# Reading a minibinder's interface with the GDE1 SPX domain

Our starting design is a 63-residue minibinder with two helices, set against the SPX domain of the glycerophosphocholine phosphodiesterase GDE1 from Eremothecium gossypii.

Target sequence: MKFGKTFPNHQVPEWAHKYVNYKGLKKQIKEITLVQDALFRQEQGAASQDGPARRRGRESKEQYLGHPEVKKLLAAFFFALDRDIEKVDGFYNMQFMEYDRRLRKLLSSAQLADITSVQRGATGYLHAPLPQYIAYGERERDGLPERYVPPHATDMSEDLAEVLTILLELRSHFRNLKWYGELNKRAFTKIMKKLDKKVGTNQQHSYFQ

Starting design: QGFRELLFLDKYNFIFFYNVLSSMISFIKRLKEKSSDDAKEDIQNIISYFEKRREHLAKDINS

A model of the two together, with the target as the first chain:
Amino acid sequence: MKFGKTFPNHQVPEWAHKYVNYKGLKKQIKEITLVQDALFRQEQGAASQDGPARRRGRESKEQYLGHPEVKKLLAAFFFALDRDIEKVDGFYNMQFMEYDRRLRKLLSSAQLADITSVQRGATGYLHAPLPQYIAYGERERDGLPERYVPPHATDMSEDLAEVLTILLELRSHFRNLKWYGELNKRAFTKIMKKLDKKVGTNQQHSYFQ
Amino acid sequence: QGFRELLFLDKYNFIFFYNVLSSMISFIKRLKEKSSDDAKEDIQNIISYFEKRREHLAKDINS
């Protein structure tokens, strides 16, 4: 199945509006190719009365990259792309910093001292956000992922169970954030490859090297 | 520009995720040492889950 058709299905659903606008960027690439095709057809009609058909492909599209109409559309594409990069980077960094802050606060010695005074005989519940969080990526790399199914009750205190539940939720969030970053990186890679293939630019090399 | 920096930070953030898991594992191991014997098995299962996820992340670095 093509990446563009599966991309929405692999997203963390709560963050769907935070992903790169892949469909919109594809439409802009199509607009550029339509202008290039029109320019090629105009030149072919004016010049091709006696020779073999002109070569069609990347080389013929490259000759129009300097054309004012193509340059304008290409600039609009990169403006939209840069805006998406800033959106993704800003959300990623904000989420990582906030959840790292929450983790650091949980690990602080004051709360740890209270929790390590565990009462014997108390029963707690672990509330892990499984299996919805497992569905976003880890399964594909390891086959069926190892699942942690929390018991309804444990032989630990309610305070200890709450701390471990928070840790499981934090771990799940960091896993989702890692997947969010990876999926958006794949989308940016794919859209740059598509731009170079369809329009005749060489921007994929510049962005990865 | 911003795309190159995102790619660079993605590699660096991968190391951050490994360190996040290591911090959680270390913390949970301290909780296990101070917990009752009845709770130790449940806590060990959580440690093992986090260690498996860290091992999986390390395989991603090498692939």

All structures and outcomes here are computed, with no experimental confirmation.

Near the binder's N terminus, Phe3 rests on target Ile85, Phe188 and Phe208, Arg4 hydrogen-bonds to the backbone of target Ser206, and Leu6 meets target Asp89 and Phe188. Further along the first helix, binder Phe17 lies against target Phe174. On the second, Ile43 touches target Met156 and His56 hydrogen-bonds to target Asp142.

Every swap is in the binder. Each mutant is built from, and compared with, the best design so far, which we call the reference.

## 1. Position 50

Q: Can valine in place of Phe50 be regarded as beneficial for engaging the target?

A: No, it is predicted to be inconsequential. Phe50, on the second helix, has no steady partner in this pose. Valine reaches target Leu164 as the binder shifts, but without net advantage, so the starting design remains the reference.

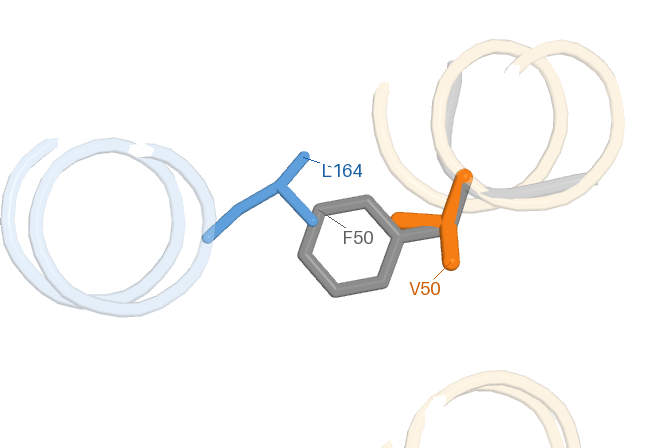
Valine (orange) in place of Phe50 (gray) beside target Leu164 (blue), with the old binder laid onto the new pose. In every panel, a dashed line is a polar contact in that particular model; only those that persist from model to model count as bonds in the text.

## 2. Position 7

Q: How does predicted affinity change with methionine in place of Leu7?

A: It falls. Leu7, early in the first helix, makes no lasting contact, and methionine only grazes target Tyr92. The pose shifts and binder Glu5 gains a salt bridge to target Lys185, so the contacts do not explain the decline.

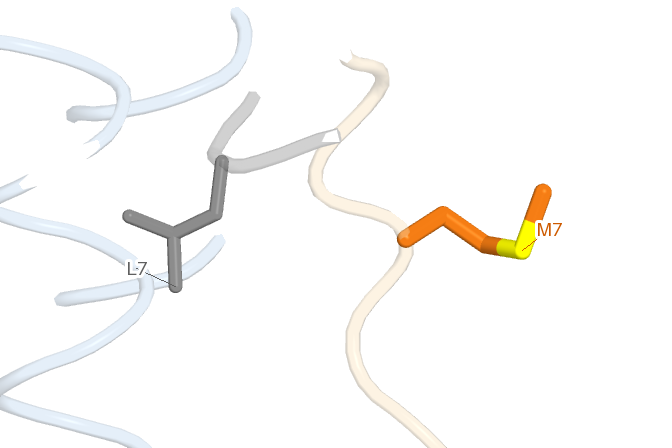
Methionine in place of Leu7, with the old binder overlaid and no target residue near enough to draw.

## 3. Positions 2 and 60

Q: Would tryptophan in place of Gly2, with glutamine in place of Asp60, be worth keeping?

A: No, predicted binding declines sharply. Gly2, in the opening loop, brushes target Ile85, while Asp60, late in the second helix, has no regular partner. The mutant cannot be placed reliably on the target. Added bulk or lost charge could be responsible, but we cannot separate them.

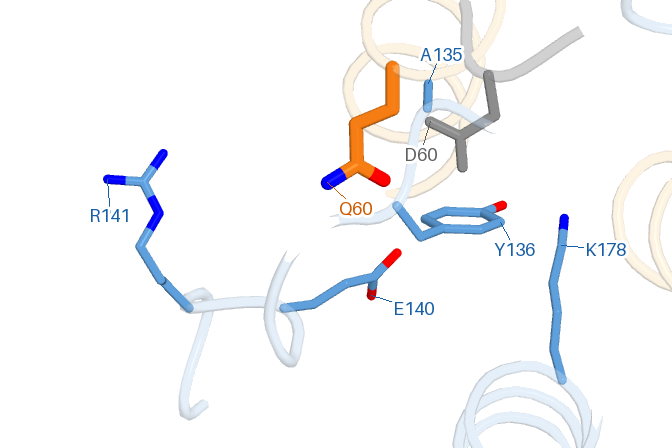
Glutamine in place of Asp60, with target Tyr136, Glu140, Arg141 and Lys178.

## 4. Positions 42 and 43

Q: Can tyrosines in place of both Asp42 and Ile43 be considered beneficial?

A: No, the pair is predicted to be detrimental. On the second helix, Asp42 skims target Thr154 and Ile43 rests on target Met156. Tyr42 hydrogen-bonds to the target backbone at Ala153, Met156 and Ser157, and Tyr43 does so at target Leu126. The pose shifts, perhaps to accommodate two large rings. Extra hydrogen bonds need not make a better design.

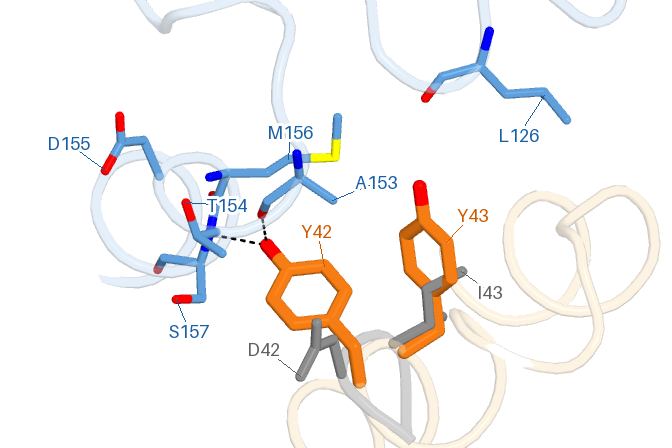
Tyrosines in place of Asp42 and Ile43 near target Leu126, Ala153, Met156 and Ser157, with the old binder overlaid.

## 5. Positions 50 and 60

Q: What happens to predicted affinity with leucine in place of Phe50 and arginine in place of Asp60?

A: It falls steeply. Neither original residue holds the target steadily, yet the mutant has no dependable pose. Since position 50 tolerates valine, we might suspect the charge reversal at 60, though it is not tested alone.

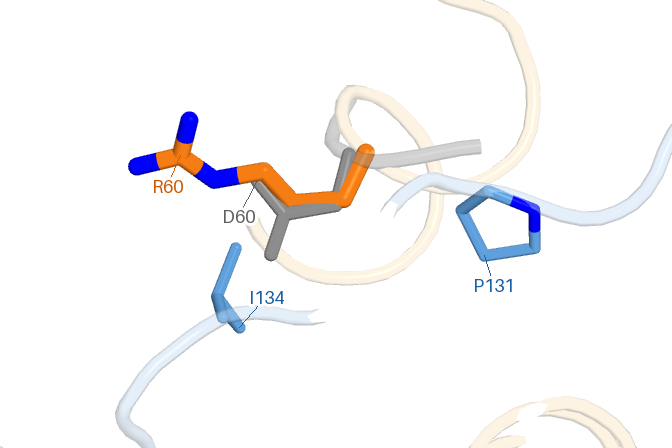
Arginine in place of Asp60, with target Pro131 and Ile134 and the old binder overlaid.

## 6. Positions 42 and 53

Q: If we adopt valine in place of Asp42 and glutamate in place of Arg53, are they worth keeping?

A: Yes, predicted binding improves greatly. Where Asp42 only skims target Thr154, valine nestles against target Pro151, Thr154 and Met156. Arg53 has marginal contact with target Asp142 and Glu146, whereas glutamate forms salt bridges with target Arg171 and Arg175.

The pose shifts, and the first helix gains contacts with target Lys178, Glu182 and Lys185. A compact nonpolar group suits proline and methionine, and an acid suits two arginines, so either swap may contribute. Both enter the new reference.

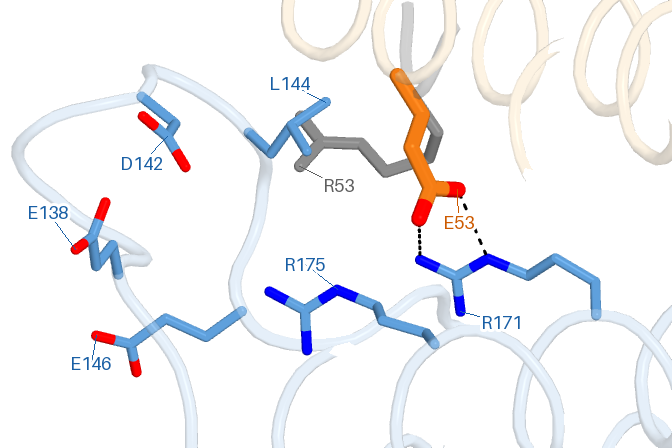
Glutamate in place of Arg53, with target Asp142, Glu146, Arg171 and Arg175.

## 7. Positions 27 and 53

Q: Is lysine in place of Phe27, with tyrosine in place of Glu53, beneficial?

A: No, it is predicted to be severely detrimental. Phe27, on the first helix, occupies a hydrophobic patch of target Leu107, Ala110, Leu112, Val163 and Leu167. Lysine would bring a charge there, while tyrosine gives up Glu53's salt bridges. Either change could explain why no credible pose emerges.

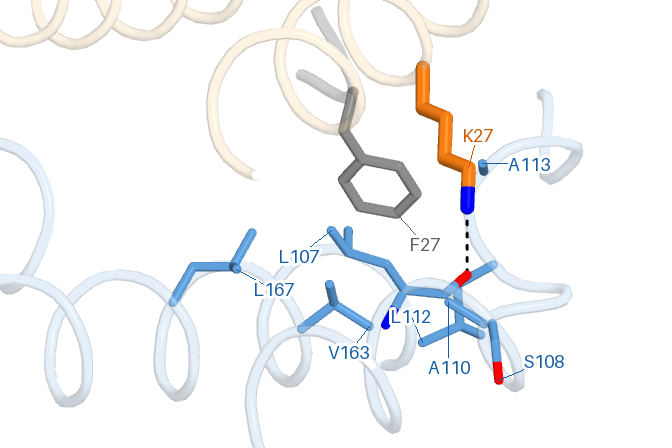
Lysine in place of Phe27, among target Leu107, Leu112, Val163 and Leu167.

## 8. Position 52

Q: How does predicted affinity respond to leucine in place of Lys52?

A: It rises. Lys52, on the second helix, scarcely reaches target Pro145, whereas leucine settles against target Leu144. This nonpolar bit of loop plausibly prefers an uncharged neighbor. Binder Met24 also gains contact with target Leu167, and Leu52 joins the reference.

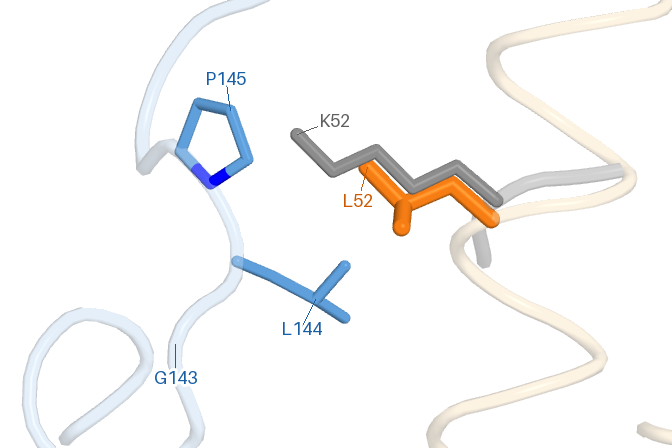
Leucine in place of Lys52, beside target Gly143, Leu144 and Pro145.

## 9. Position 8

Q: Would lysine in place of Phe8 be worth keeping?

A: Not especially; predicted binding barely changes. Neither side chain engages the target steadily from this first-helix position, which may explain the tolerance. Binder Asp60 gains a salt bridge to target Arg141, but the reference stands.

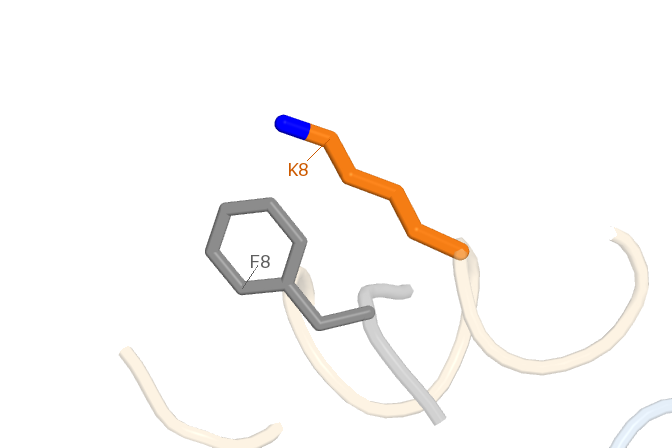
Lysine in place of Phe8, with no target residue close enough to show.

## 10. Position 13

Q: Can tyrosine in place of Asn13 be regarded as beneficial?

A: No, its computed effect is negligible. From the first helix, Asn13 hydrogen-bonds to target Tyr92 and the backbone of target Lys178. Tyrosine keeps the first bond and loses the second, suggesting that the backbone bond is dispensable or offset elsewhere.

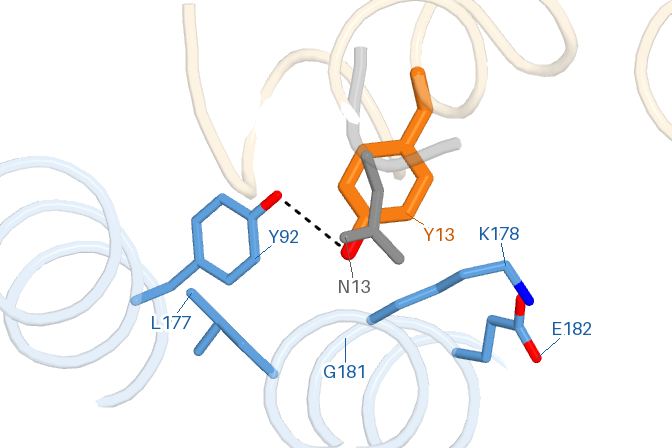
Tyrosine in place of Asn13, near target Tyr92, Lys178 and Glu182.

## 11. Position 4

Q: What does lysine in place of Arg4 do to predicted affinity?

A: It holds steady. Although Arg4 touches the target in the starting design, it has no persistent partner in the present reference. Lysine preserves the loop's positive charge and finds no partner either.

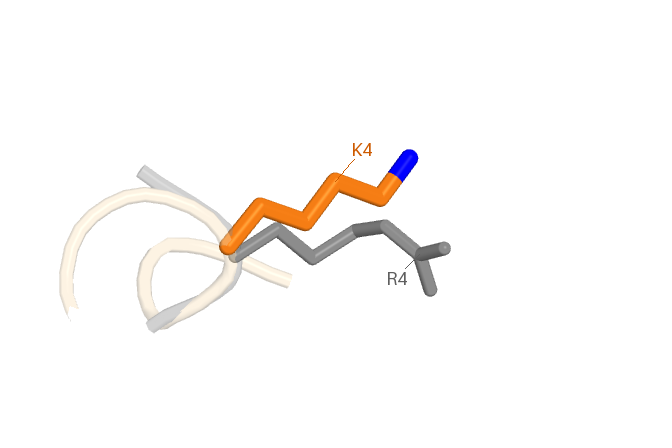
Lysine in place of Arg4, with no target residue within drawing range.

## 12. Position 36

Q: If we adopt tyrosine in place of Ser36, is it worth keeping?

A: No, predicted binding declines drastically. Ser36 sits in the loop joining the binder's helices and hydrogen-bonds to the backbone of target Asp155. With tyrosine, the binder's placement becomes uncertain. The turn may need a small polar side chain.

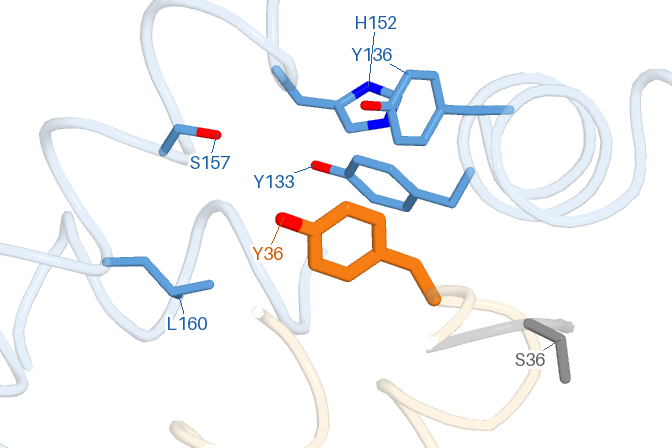
Tyrosine in place of Ser36, with target Tyr133, Tyr136 and His152 and the old binder overlaid.

## 13. Position 31

Q: Does asparagine in place of Leu31 benefit engagement of the target?

A: No, it is predicted to be strongly detrimental. Leu31, late in the first helix, lies against target Leu112, Thr116 and Leu160. Asparagine hydrogen-bonds to that threonine but loses target Leu112, and the pose shifts. The new bond probably cannot repay the cost of putting an amide among leucines.

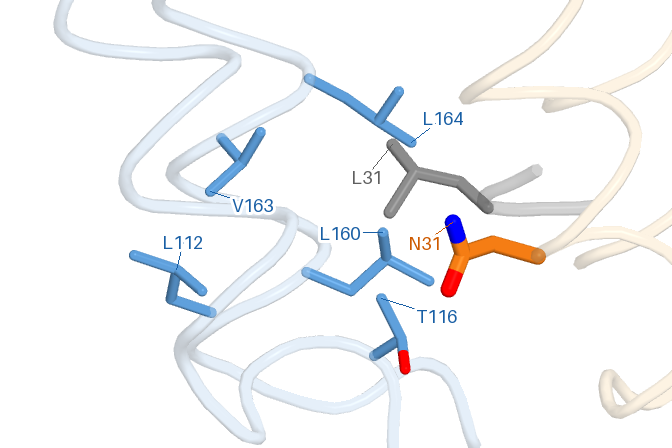
Asparagine in place of Leu31, near target Leu112, Thr116 and Leu160.

## 14. Positions 16 and 60

Q: How does predicted affinity change with leucine in place of Phe16 and glutamate in place of Asp60?

A: It rises. Phe16, on the first helix, touches target Phe96, while leucine reaches both target Tyr92 and Phe96, perhaps fitting against their rings more easily. Glu60 keeps the negative charge and, like aspartate, has no stable contact. Neither swap is tested alone, and both pass into the reference.

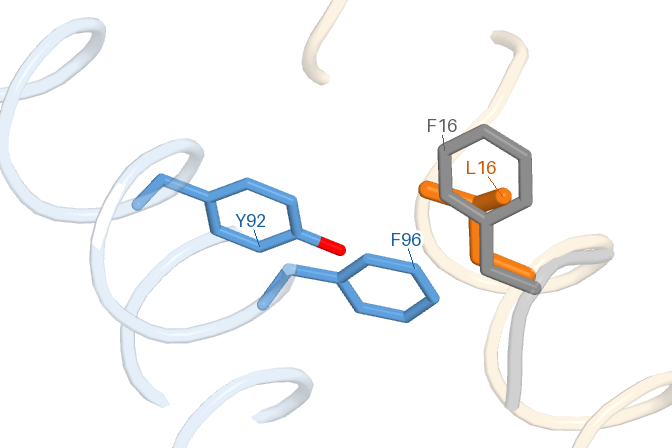
Leucine in place of Phe16, beside target Tyr92 and Phe96.

## 15. Positions 4 and 56

Q: Would lysine in place of Arg4, together with glutamate in place of His56, be worth keeping?

A: Not especially; modelled binding hardly moves. By now His56 has lost its initial hold on target Asp142, and neither position has a consistent partner before or after the swaps. The pose shifts, trading contacts elsewhere without clear gain.

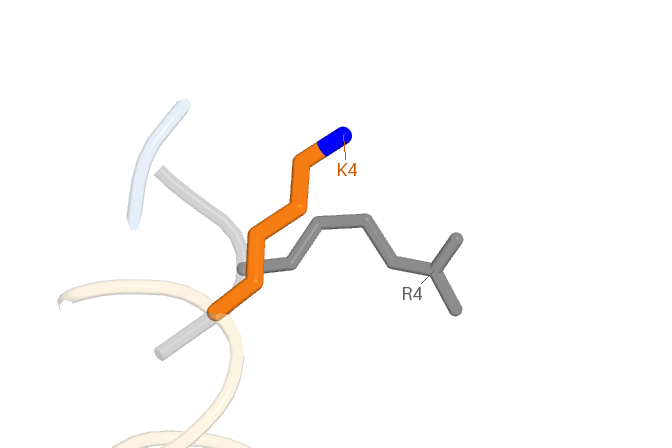
Lysine in place of Arg4, with no target residue near enough to include.

## 16. Positions 9 and 52

Q: Can glutamine in place of Leu9, with tyrosine in place of Leu52, be called beneficial?

A: No, the pair is predicted to make little difference. Leu9, on the first helix, rests on target Lys185 and Phe188, while glutamine merely brushes that lysine. Leu52 now lies against target Tyr133, whereas tyrosine hydrogen-bonds to the target backbone at Asp142, Gly143 and Leu144. A loss may cancel a gain, or both swaps may be neutral.

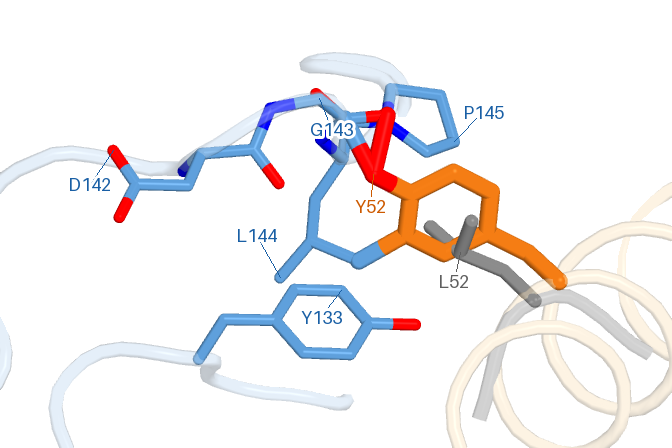
Tyrosine in place of Leu52, with target Tyr133 and Asp142 through Pro145.

## 17. Position 49

Q: What happens to predicted affinity with valine in place of Tyr49?

A: It stays about level. Tyr49, on the second helix, covers target Leu130, Pro131 and Leu144. In a shifted pose, valine meets target Tyr133 and Ile134, apparently exchanging one nonpolar contact surface for another. The reference keeps tyrosine.

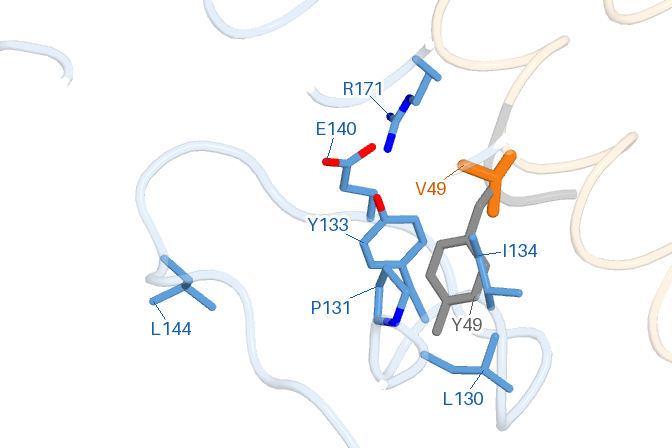
Valine in place of Tyr49 near target Leu130, Pro131, Tyr133 and Ile134, with the old binder overlaid.

## What the target wants

The best design in the series is mutant 14, predicted to bind far better than the start, with a confidently modelled interface. It carries Leu16, Val42, Leu52, Glu53 and Glu60.

Final design: QGFRELLFLDKYNFILFYNVLSSMISFIKRLKEKSSDDAKEVIQNIISYFELEREHLAKEINS

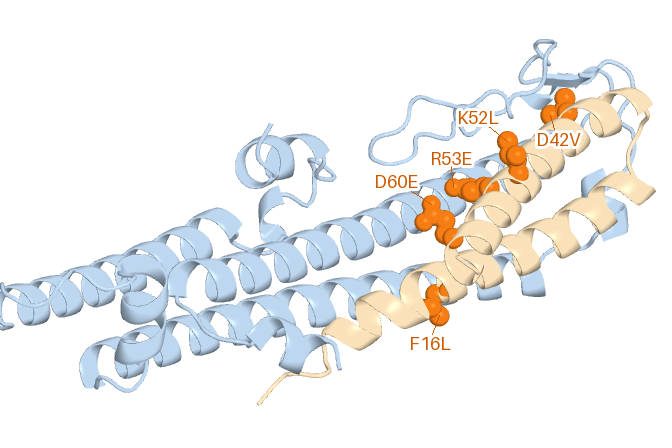
The final complex, with the target pale blue, the binder pale orange and side chains that differ from the start as orange spheres.

The predictions favor a largely hydrophobic face on the binder's first helix. Leu16 meets target Tyr92 and Phe96; binder Phe17, Val20 and Met24 gather around target Phe174; and binder Phe27 and Leu31 share target Leu112. Position 31 gives the clearest evidence for a nonpolar side chain, while 17, 20 and 24 are untested.

On the second helix, they favor compact, nonpolar Val42 against target Met156, leucine over lysine at 52, and acidic Glu53 opposite target Arg171, although 42 and 53 improve only as a pair. Small, polar Ser36 is preferred in the connecting loop. Keeping an acid at 60 looks prudent, though contacts do not explain why and every test there includes another swap.

Swaps at binder positions 4, 8, 13, 49 and 56 offer little predicted gain. The predictions argue against methionine at 7, an amide at 31 and a bulky ring at 36, and, less certainly because the swaps come in pairs, against tryptophan at 2, a charge at 27, tyrosines at both 42 and 43, or losing the acid at 53.